# Side-chain replacements in a minibinder against proteinase inhibitor I78

The surface that the minibinder covered on proteinase inhibitor I78, from sordariomyceta, ran from the end of a helix across several strands to the loops beside them. It combined charged side chains and exposed backbone with two nonpolar residues, a methionine and a leucine. The binder, 93 residues long, faced this surface with its first two helices.

Target sequence, which may be one domain of the protein: MPLIVPGLQNVDAQSSNANSQSSWEKQLMGKTLNTDGKTDELTFAVEDLPEVHRIIQPGQNVTRDTDENRLNVLLDGDGTVRNVYFG

Starting binder sequence: SMFENATKELYRRIFRVLRQVAKVNPAALEVLRKLVRTFRELEDMELLAHDLIGIVEEAIRLHRGDMSEATFQELMSVRQELKILKGEIRAAQ

The predicted pose of the binder on its target:
């Protein structure tokens, strides 16, 4: 699986496939998140998320500000990733 | 696109089922791994819908006995929705 390289973080404005919303959707959709350091087919390690991110629980109110460099990871009630988006 | 959003939701529903089945029978992890790879690697929406149908059918064939009736009916529903979606994508091309 391709990992995010530090140089790719600097190309958010280019909307490349390597660092796009679509790329993150493909890596995260349907998985649970974990803090024990290992990403596999069932779960994604929080440490593997981009540096600027926000994890949103179901029903959680988030701040109204937007940050085009922030990956928002929206969870379902069962802890699985429902959606991801930049903003 | 609307097709991309529909496909992603159907993928999530399959993923949820296979995760549940894998708790009952870890052999289902092989089907789950195939699902994840297919979603990651295919860019063509019609081909993706086609392959997802095959994965659902494979899951039923190999793991029907590992499913509750509700789980089985959910996969049957997903299969039908994928068939409709595939036809809609084909008609739009």
């Amino acid at each position: 699986m391709p990992l995010i390289v530090p140089g790719l973080q600097n190309v958010d404005a280019q909307s490349s496939n390597a660092n796009s919303q679509s790329s993150w959707e493909k890596q995260l959709m349907g998985k649970t998140l974990n803090t024990d350091g290992k990403t596999d087919e069932l779960t994604f390690a929080v440490e593997d998320l981009p540096e600027v991110h926000r994890i949103i629980q179901p029903g959680q109110n988030v701040t109204r500000d937007t940050d085009e460099n922030r990956l928002n990871v929206l969870l379902d009630g069962d802890g699985t990733v429902r959606n991801v988006y930049f903003g | 696109s609307m097709f991309e959003n529909a496909t992603k939701e159907l993928y999530r529903r399959i993923f949820r089922v296979l995760r549940q089945v894998a708790k009952v029978n870890p052999a289902a992890l092989e089907v789950l791994r195939k699902l994840v790879r297919t979603f990651r690697e295919l860019e063509d929406m019609e081909l993706l819908a086609h392959d997802l149908i095959g994965i659902v059918e494979e899951a039923i064939r190999l793991h029907r006995g590992d499913m509750s009736e509700a789980t089985f009916q959910e996969l049957m529903s997903v299969r039908q929705e994928l068939k409709i979606l595939k036809g809609e994508i084909r008609a739009a091309q």

Every structure and every effect on binding described here was computed rather than measured. Each mutant carried one replacement and was compared with the incumbent, the best design up to that point, from which it was made.

## The target helix and the stretch around Gly30

The K8N mutant came out far ahead of the starting design in the prediction. Lys8, on the binder's first helix, had lain against target Glu25 and formed a salt bridge with it. Asn8 hydrogen-bonded to the same glutamate and also rested on target Met29. Elsewhere, binder Phe15 reached target Leu42, and target Lys26 exchanged a salt bridge with binder Glu43 for a hydrogen bond to the backbone of binder Phe39. The compact amide may have let the surfaces settle together more favorably. K8N was carried forward.

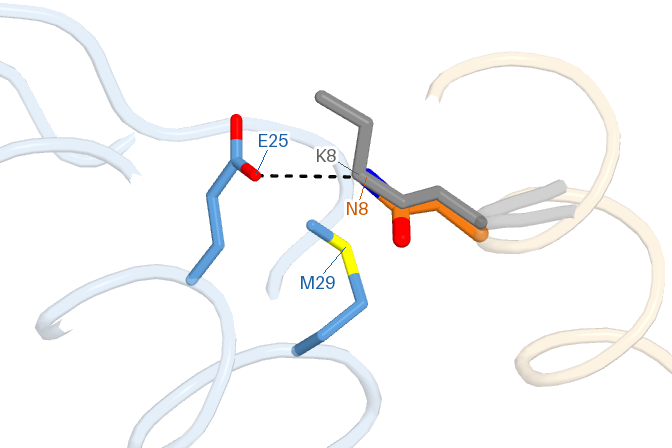
The K8N replacement, with the old side chain in gray, the new one in orange, and target Glu25 and Met29 in blue. Here and below, any dashes link polar atoms that lie close in one sampled model; the discussion ignores those that don't recur across predictions.

Y11M, a turn further along the helix, fell far behind the incumbent. The ring of binder Tyr11 had leaned on target Met29, whereas methionine found no lasting partner. Some contacts formed elsewhere, but binder Asn8 also lost Met29, and binder Arg12 lost its salt bridge to target Asp76. A flexible chain was probably a poor substitute for the broad, rigid face of the ring.

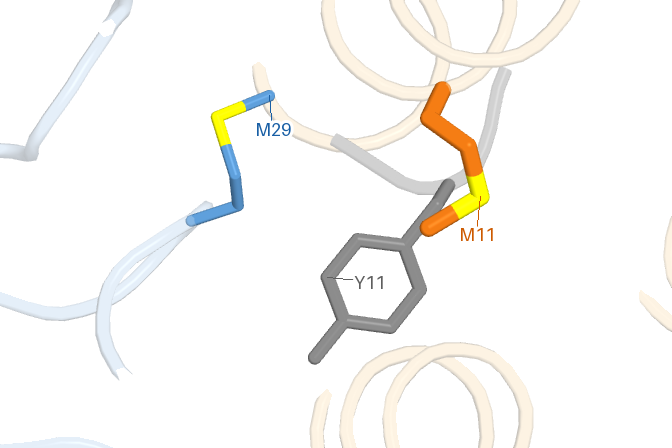
Y11M on the binder, shown with target Met29.

With F15V, the design came out ahead in the prediction. Phe15, on the binder's first helix, had spanned target Gly30, Lys31 and Leu42, while valine touched only Gly30. However, binder Tyr11 gained a hydrogen bond to the backbone of target Met29, and binder Arg19 gained one to target Thr80. Binder Arg33 gave up its salt bridge to target Glu41 and met target Leu42. Glycine leaves the main chain exposed, and a smaller nonpolar residue over it plausibly let neighboring polar groups approach their partners. The incumbent became K8N/F15V.

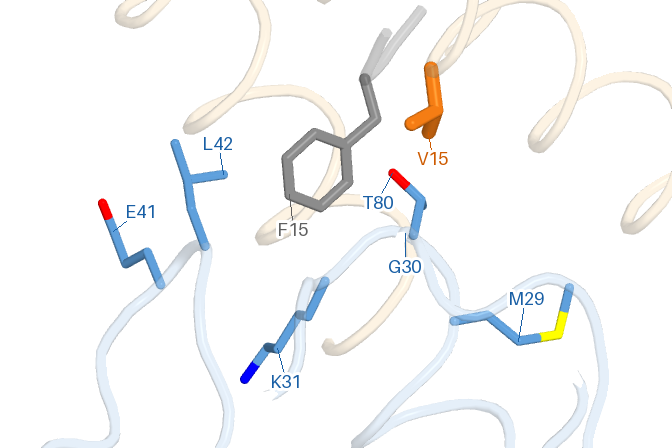
F15V among target Met29, Gly30, Lys31, Glu41, Leu42 and Thr80.

The V36N mutant finished about level with the incumbent and was not kept. On the binder's second helix, Val36 had made nonpolar contact with target Lys31 and Leu42. Asparagine instead hydrogen-bonded to the backbone of target Gly30 and Glu41, while binder Arg33 formed salt bridges with target Asp40 and Glu41. The polar gains seem to have roughly offset the lost packing.

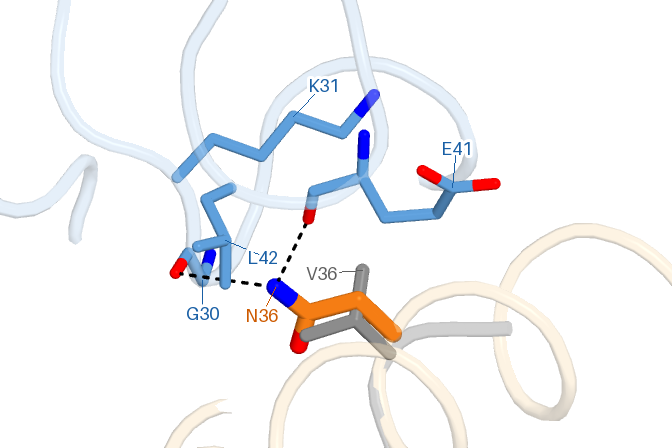
V36N beside target Gly30, Lys31, Glu41 and Leu42.

## The target strands and the adjoining loop

The prediction placed R12D far behind. Arg12, on the binder's first helix, had stretched across target Met29 and Arg82 and hydrogen-bonded to the backbone of the latter, despite their like charges. Aspartate formed a salt bridge with Arg82 but retained none of those contacts, and binder Val36 slipped off target Leu42. Reach and contact surface apparently mattered more here than a complementary charge.

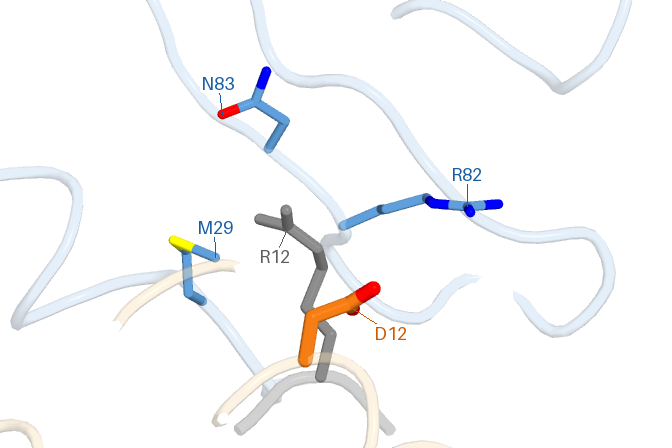
R12D with target Met29, Arg82 and Asn83.

V15S also came out far behind. Where binder Val15 had sat on target Gly30, serine only grazed it. Binder Arg19 lost its hydrogen bond to target Thr80, and binder Val36 parted from target Lys31 and Leu42; new polar contacts elsewhere did not compensate. Taken with the phenylalanine comparison, this suggested that the position needed a modest amount of nonpolar bulk, which a small hydroxyl-bearing side chain could not supply.

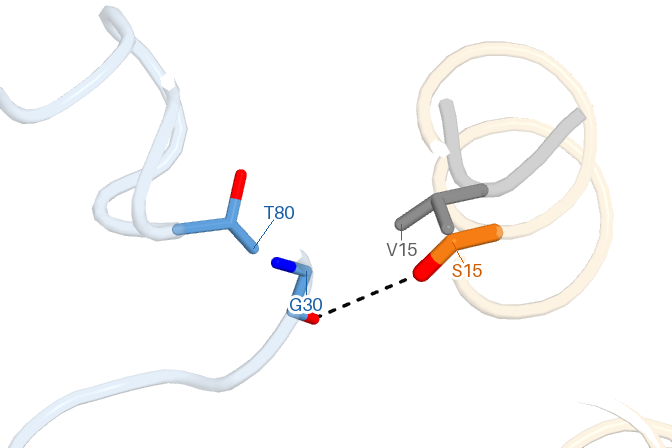
V15S opposite target Gly30 and Thr80.

R33K made no appreciable difference to the prediction, so the arginine stayed. From the binder's second helix, both side chains lay along target Glu41 and Leu42, and no other contacts changed. The two residues share a long aliphatic stem and a positive charge, and the guanidinium group itself appeared dispensable.

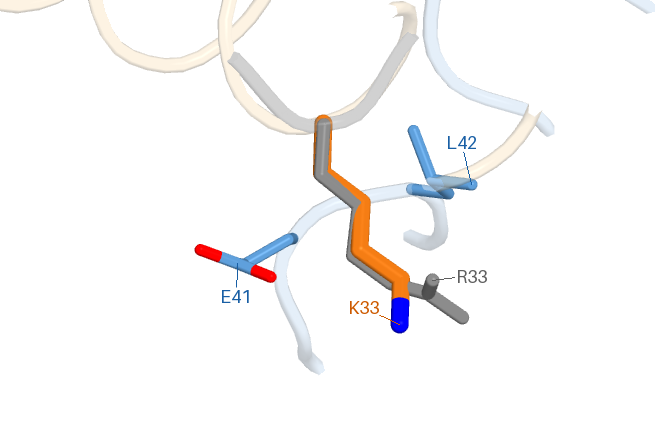
R33K next to target Glu41 and Leu42.

## Around target Lys26 and Lys31

The R40L mutant came out behind the incumbent. Arg40, late in the binder's second helix, had stood near the like charge of target Lys31. Leucine removed that pairing and touched target Lys26 instead. Although a few contacts were gained elsewhere, binder Val36 lost target Lys31 and Leu42, and binder Arg19 lost its hydrogen bond to target Thr80. These shifts may have cost more than any relief of repulsion was worth.

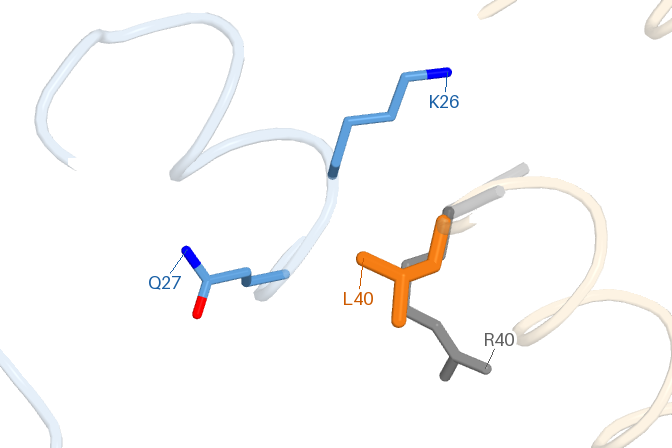
R40L with target Lys26 and Gln27.

L42Y, in the binder loop after the second helix, ended roughly even with the incumbent and was not adopted. The binder's own Leu42 had hydrogen-bonded to target Lys26 through its backbone. Tyrosine preserved that bond and added packing against the lysine, but the backbone bond from binder Phe39 to Lys26 disappeared. A contact made through the main chain may explain why this position tolerated a different side chain.

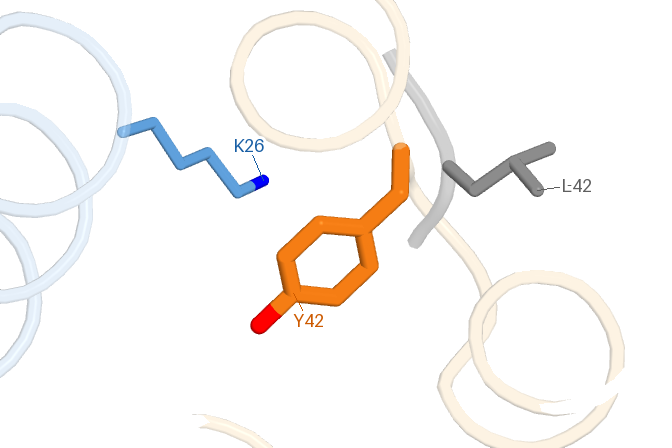
L42Y on the binder, alongside target Lys26.

F39E left the design far behind in the prediction. Phe39, on the binder's second helix, had covered target Lys26 and Met29 while its backbone hydrogen-bonded to the lysine. The mutant could not be placed reliably on the target, so its contacts were unknown. Glutamate might in principle pair with lysine, but it probably could not replace an aromatic ring against methionine and the lysine's hydrocarbon stem.

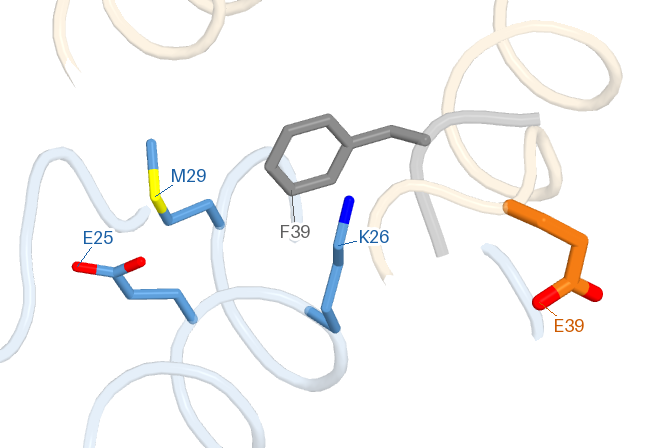
F39E laid onto the earlier design's pose, with target Glu25, Lys26 and Met29.

V36A came out neither ahead nor behind, and valine was retained. Alanine touched target Glu41 in place of Lys31 and Leu42. Binder Tyr11 lost its hydrogen bond to the target backbone, while binder Arg19 traded its bond to target Thr80 for packing there and a bond to the backbone of target Leu42. As with asparagine, the interface seemed able to rearrange around binder position 36 at little cost.

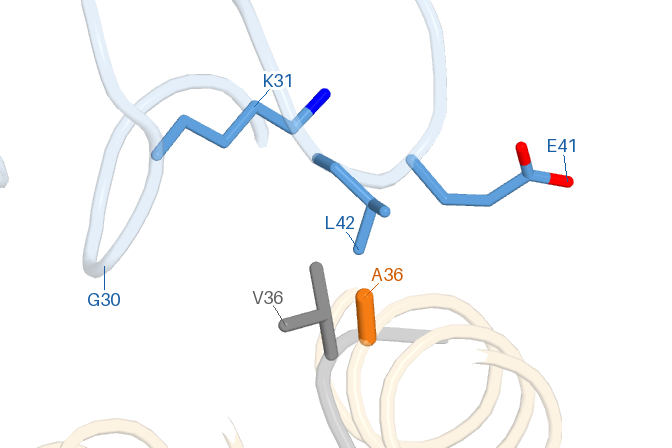
V36A amid target Gly30, Lys31, Glu41 and Leu42.

## The hydrogen bonds of the binder's first helix

In the prediction, Y11W trailed far behind the incumbent. Like binder Tyr11, tryptophan lay against target Met29 and Gly30, but it did not reproduce the hydrogen bond to the Met29 backbone. Binder Asn8 also lost Met29, and binder Val36 lost target Lys31 and Leu42. With methionine and tryptophan both disfavored, the site appeared to select for tyrosine's particular ring size and hydroxyl placement rather than hydrophobicity alone.

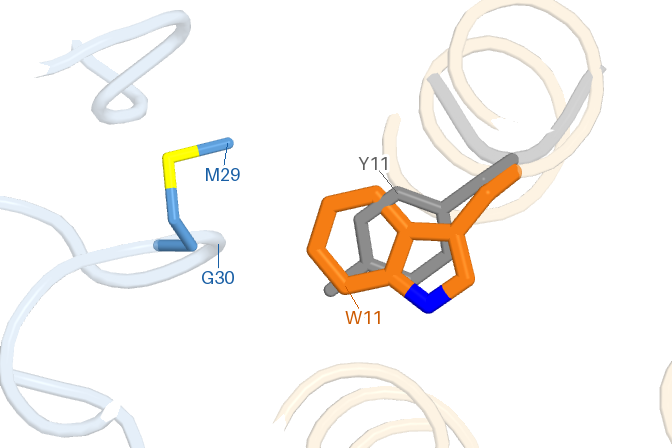
Y11W with target Met29 and Gly30, the old binder laid onto the new pose.

The N8S mutant likewise finished far behind. Binder Asn8 had both hydrogen-bonded to target Glu25 and rested on target Met29, whereas serine lost the bond and scarcely reached the methionine. Other contacts were unchanged. Serine was probably too short, and the original lysine too long and flexible, to serve both partners as asparagine did.

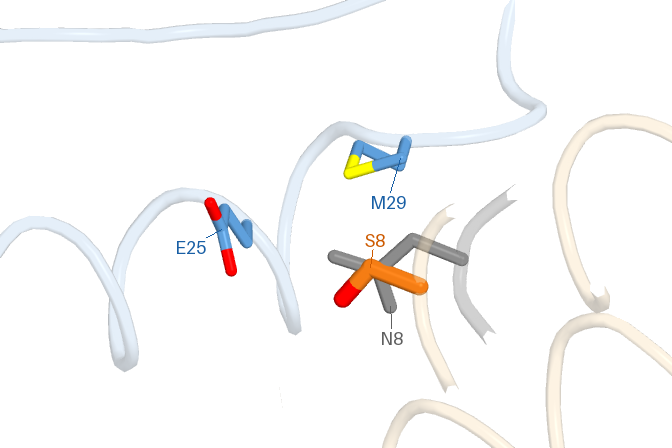
N8S facing target Glu25 and Met29.

R19L put the design far behind as well. Binder Arg19 had linked two target strands through hydrogen bonds to the Gly30 backbone and to Thr80. Leucine, whose side chain cannot donate such bonds, made only glancing contact with target Asp78 and Thr80. Binder Arg12 and Arg16 gained salt bridges to target Asp76, but these apparently could not make up for the loss of a long hydrogen-bond donor.

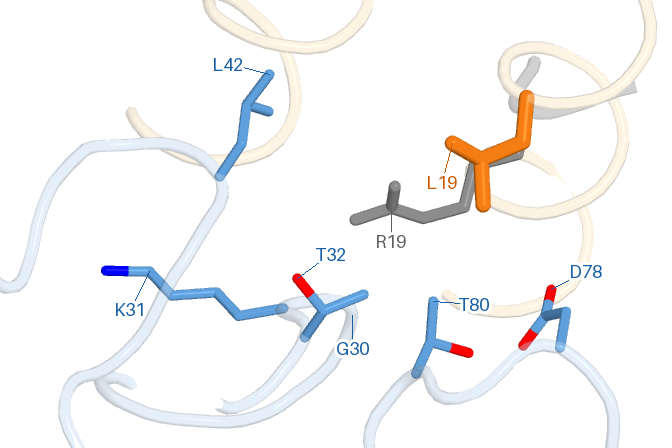
R19L surrounded by target Gly30, Lys31, Thr32, Leu42, Asp78 and Thr80.

## The flanks at target Leu42 and Arg82

For R33N, the predicted result lay far behind the incumbent. Binder Arg33 had run along target Glu41 and Leu42, and with asparagine no trustworthy arrangement of the complex emerged. There were thus no new contacts to explain the result. Since lysine had been tolerated, the likely requirement was a long side chain, a positive charge, or both.

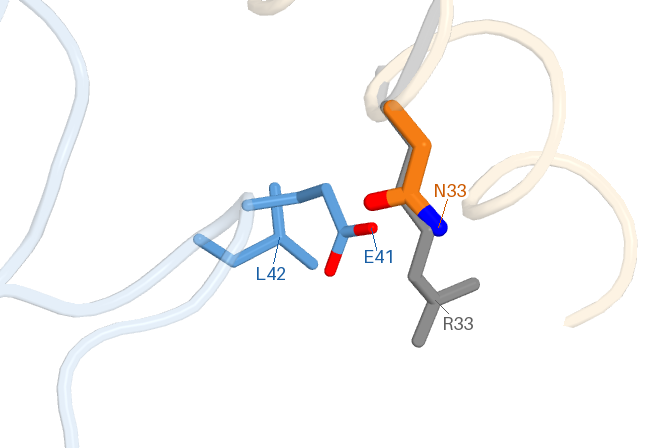
R33N shown with target Glu41 and Leu42.

The R12Y mutant came out ahead in the prediction. Tyrosine gave up binder Arg12's contact with target Met29 and its bond to the backbone of target Arg82. It lay against both Arg82 and target Asp76 and hydrogen-bonded to the aspartate, while binder Lys23 gained a salt bridge to target Asp78. The neutral ring plausibly removed the repulsion while preserving the reach and surface that aspartate had lacked at this position. R12Y joined the incumbent.

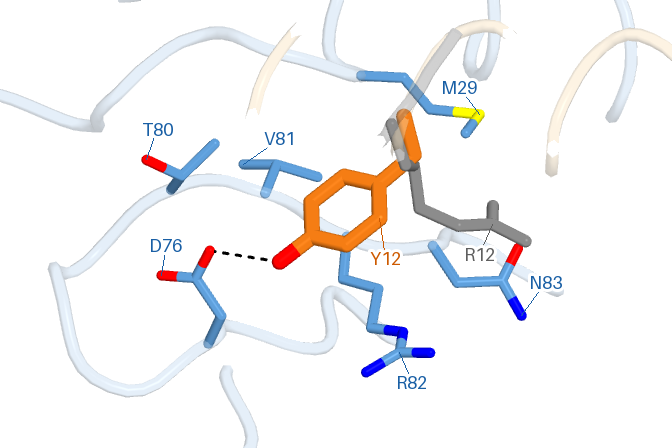
R12Y with target Met29, Asp76, Thr80, Val81, Arg82 and Asn83.

L32D dropped far behind this incumbent. Leu32, on the binder's second helix, had met target Leu42 in a simple nonpolar contact, and the modelled placement of the mutant was too uncertain to interpret. Burying a carboxylate against leucine is generally costly, and the neighboring target Glu41 may have added repulsion.

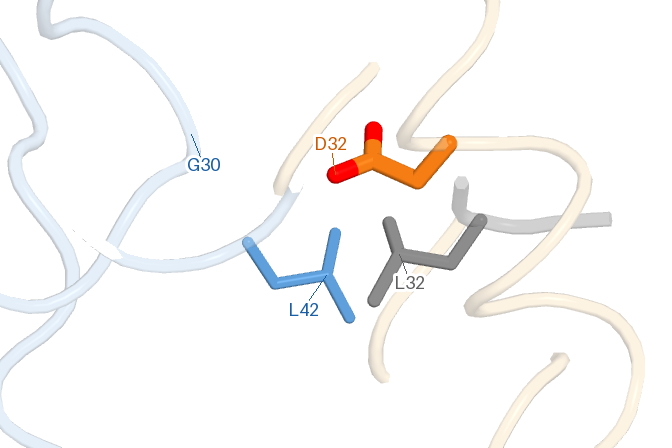
L32D laid onto the earlier design's pose, with target Gly30 and Leu42.

## The interface as a whole

The best design overall was K8N/R12Y/F15V, which came out far ahead of the starting design in the prediction and had a confidently modelled interface.

Final binder sequence: SMFENATNELYYRIVRVLRQVAKVNPAALEVLRKLVRTFRELEDMELLAHDLIGIVEEAIRLHRGDMSEATFQELMSVRQELKILKGEIRAAQ

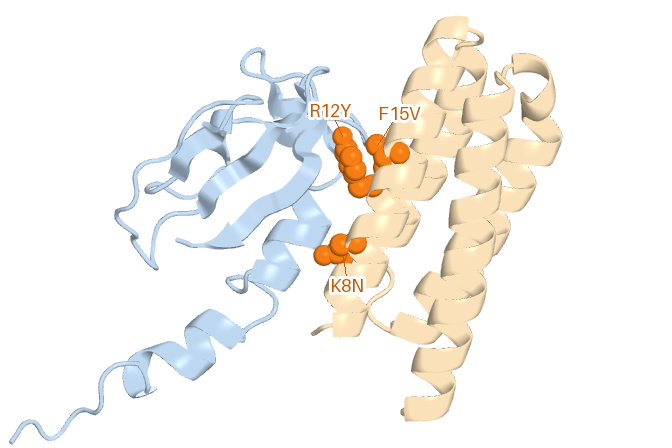
The whole final complex, with the target in pale blue, the binder in pale orange, and side chains that differ from the start as orange spheres.

On the binder's first helix, the predictions favored side chains closely matched to their sites in length and chemistry. These were asparagine at position 8 for target Glu25 and Met29, tyrosine at 11 for Met29 and its backbone, and tyrosine at 12 for target Asp76 and Arg82. They also favored a compact nonpolar residue at 15, over target Gly30, and arginine at 19 to hydrogen-bond to the Gly30 backbone and target Thr80.

On the second helix, they favored leucine at 32 against target Leu42, a long basic residue at 33 along the same loop, phenylalanine at 39 over target Lys26 and Met29, and arginine rather than leucine at 40. Binder positions 36 and 42 tolerated the alternatives tried. The choices to avoid, according to the predictions, were acidic residues at 12, 32 and 39, serine at 8 or 15, asparagine at 33, and nonpolar substitutes that gave up the hydrogen bonds at 11 and 19. An added salt bridge was no assurance of better predicted binding when it came at the expense of packing or of hydrogen bonds to the target backbone.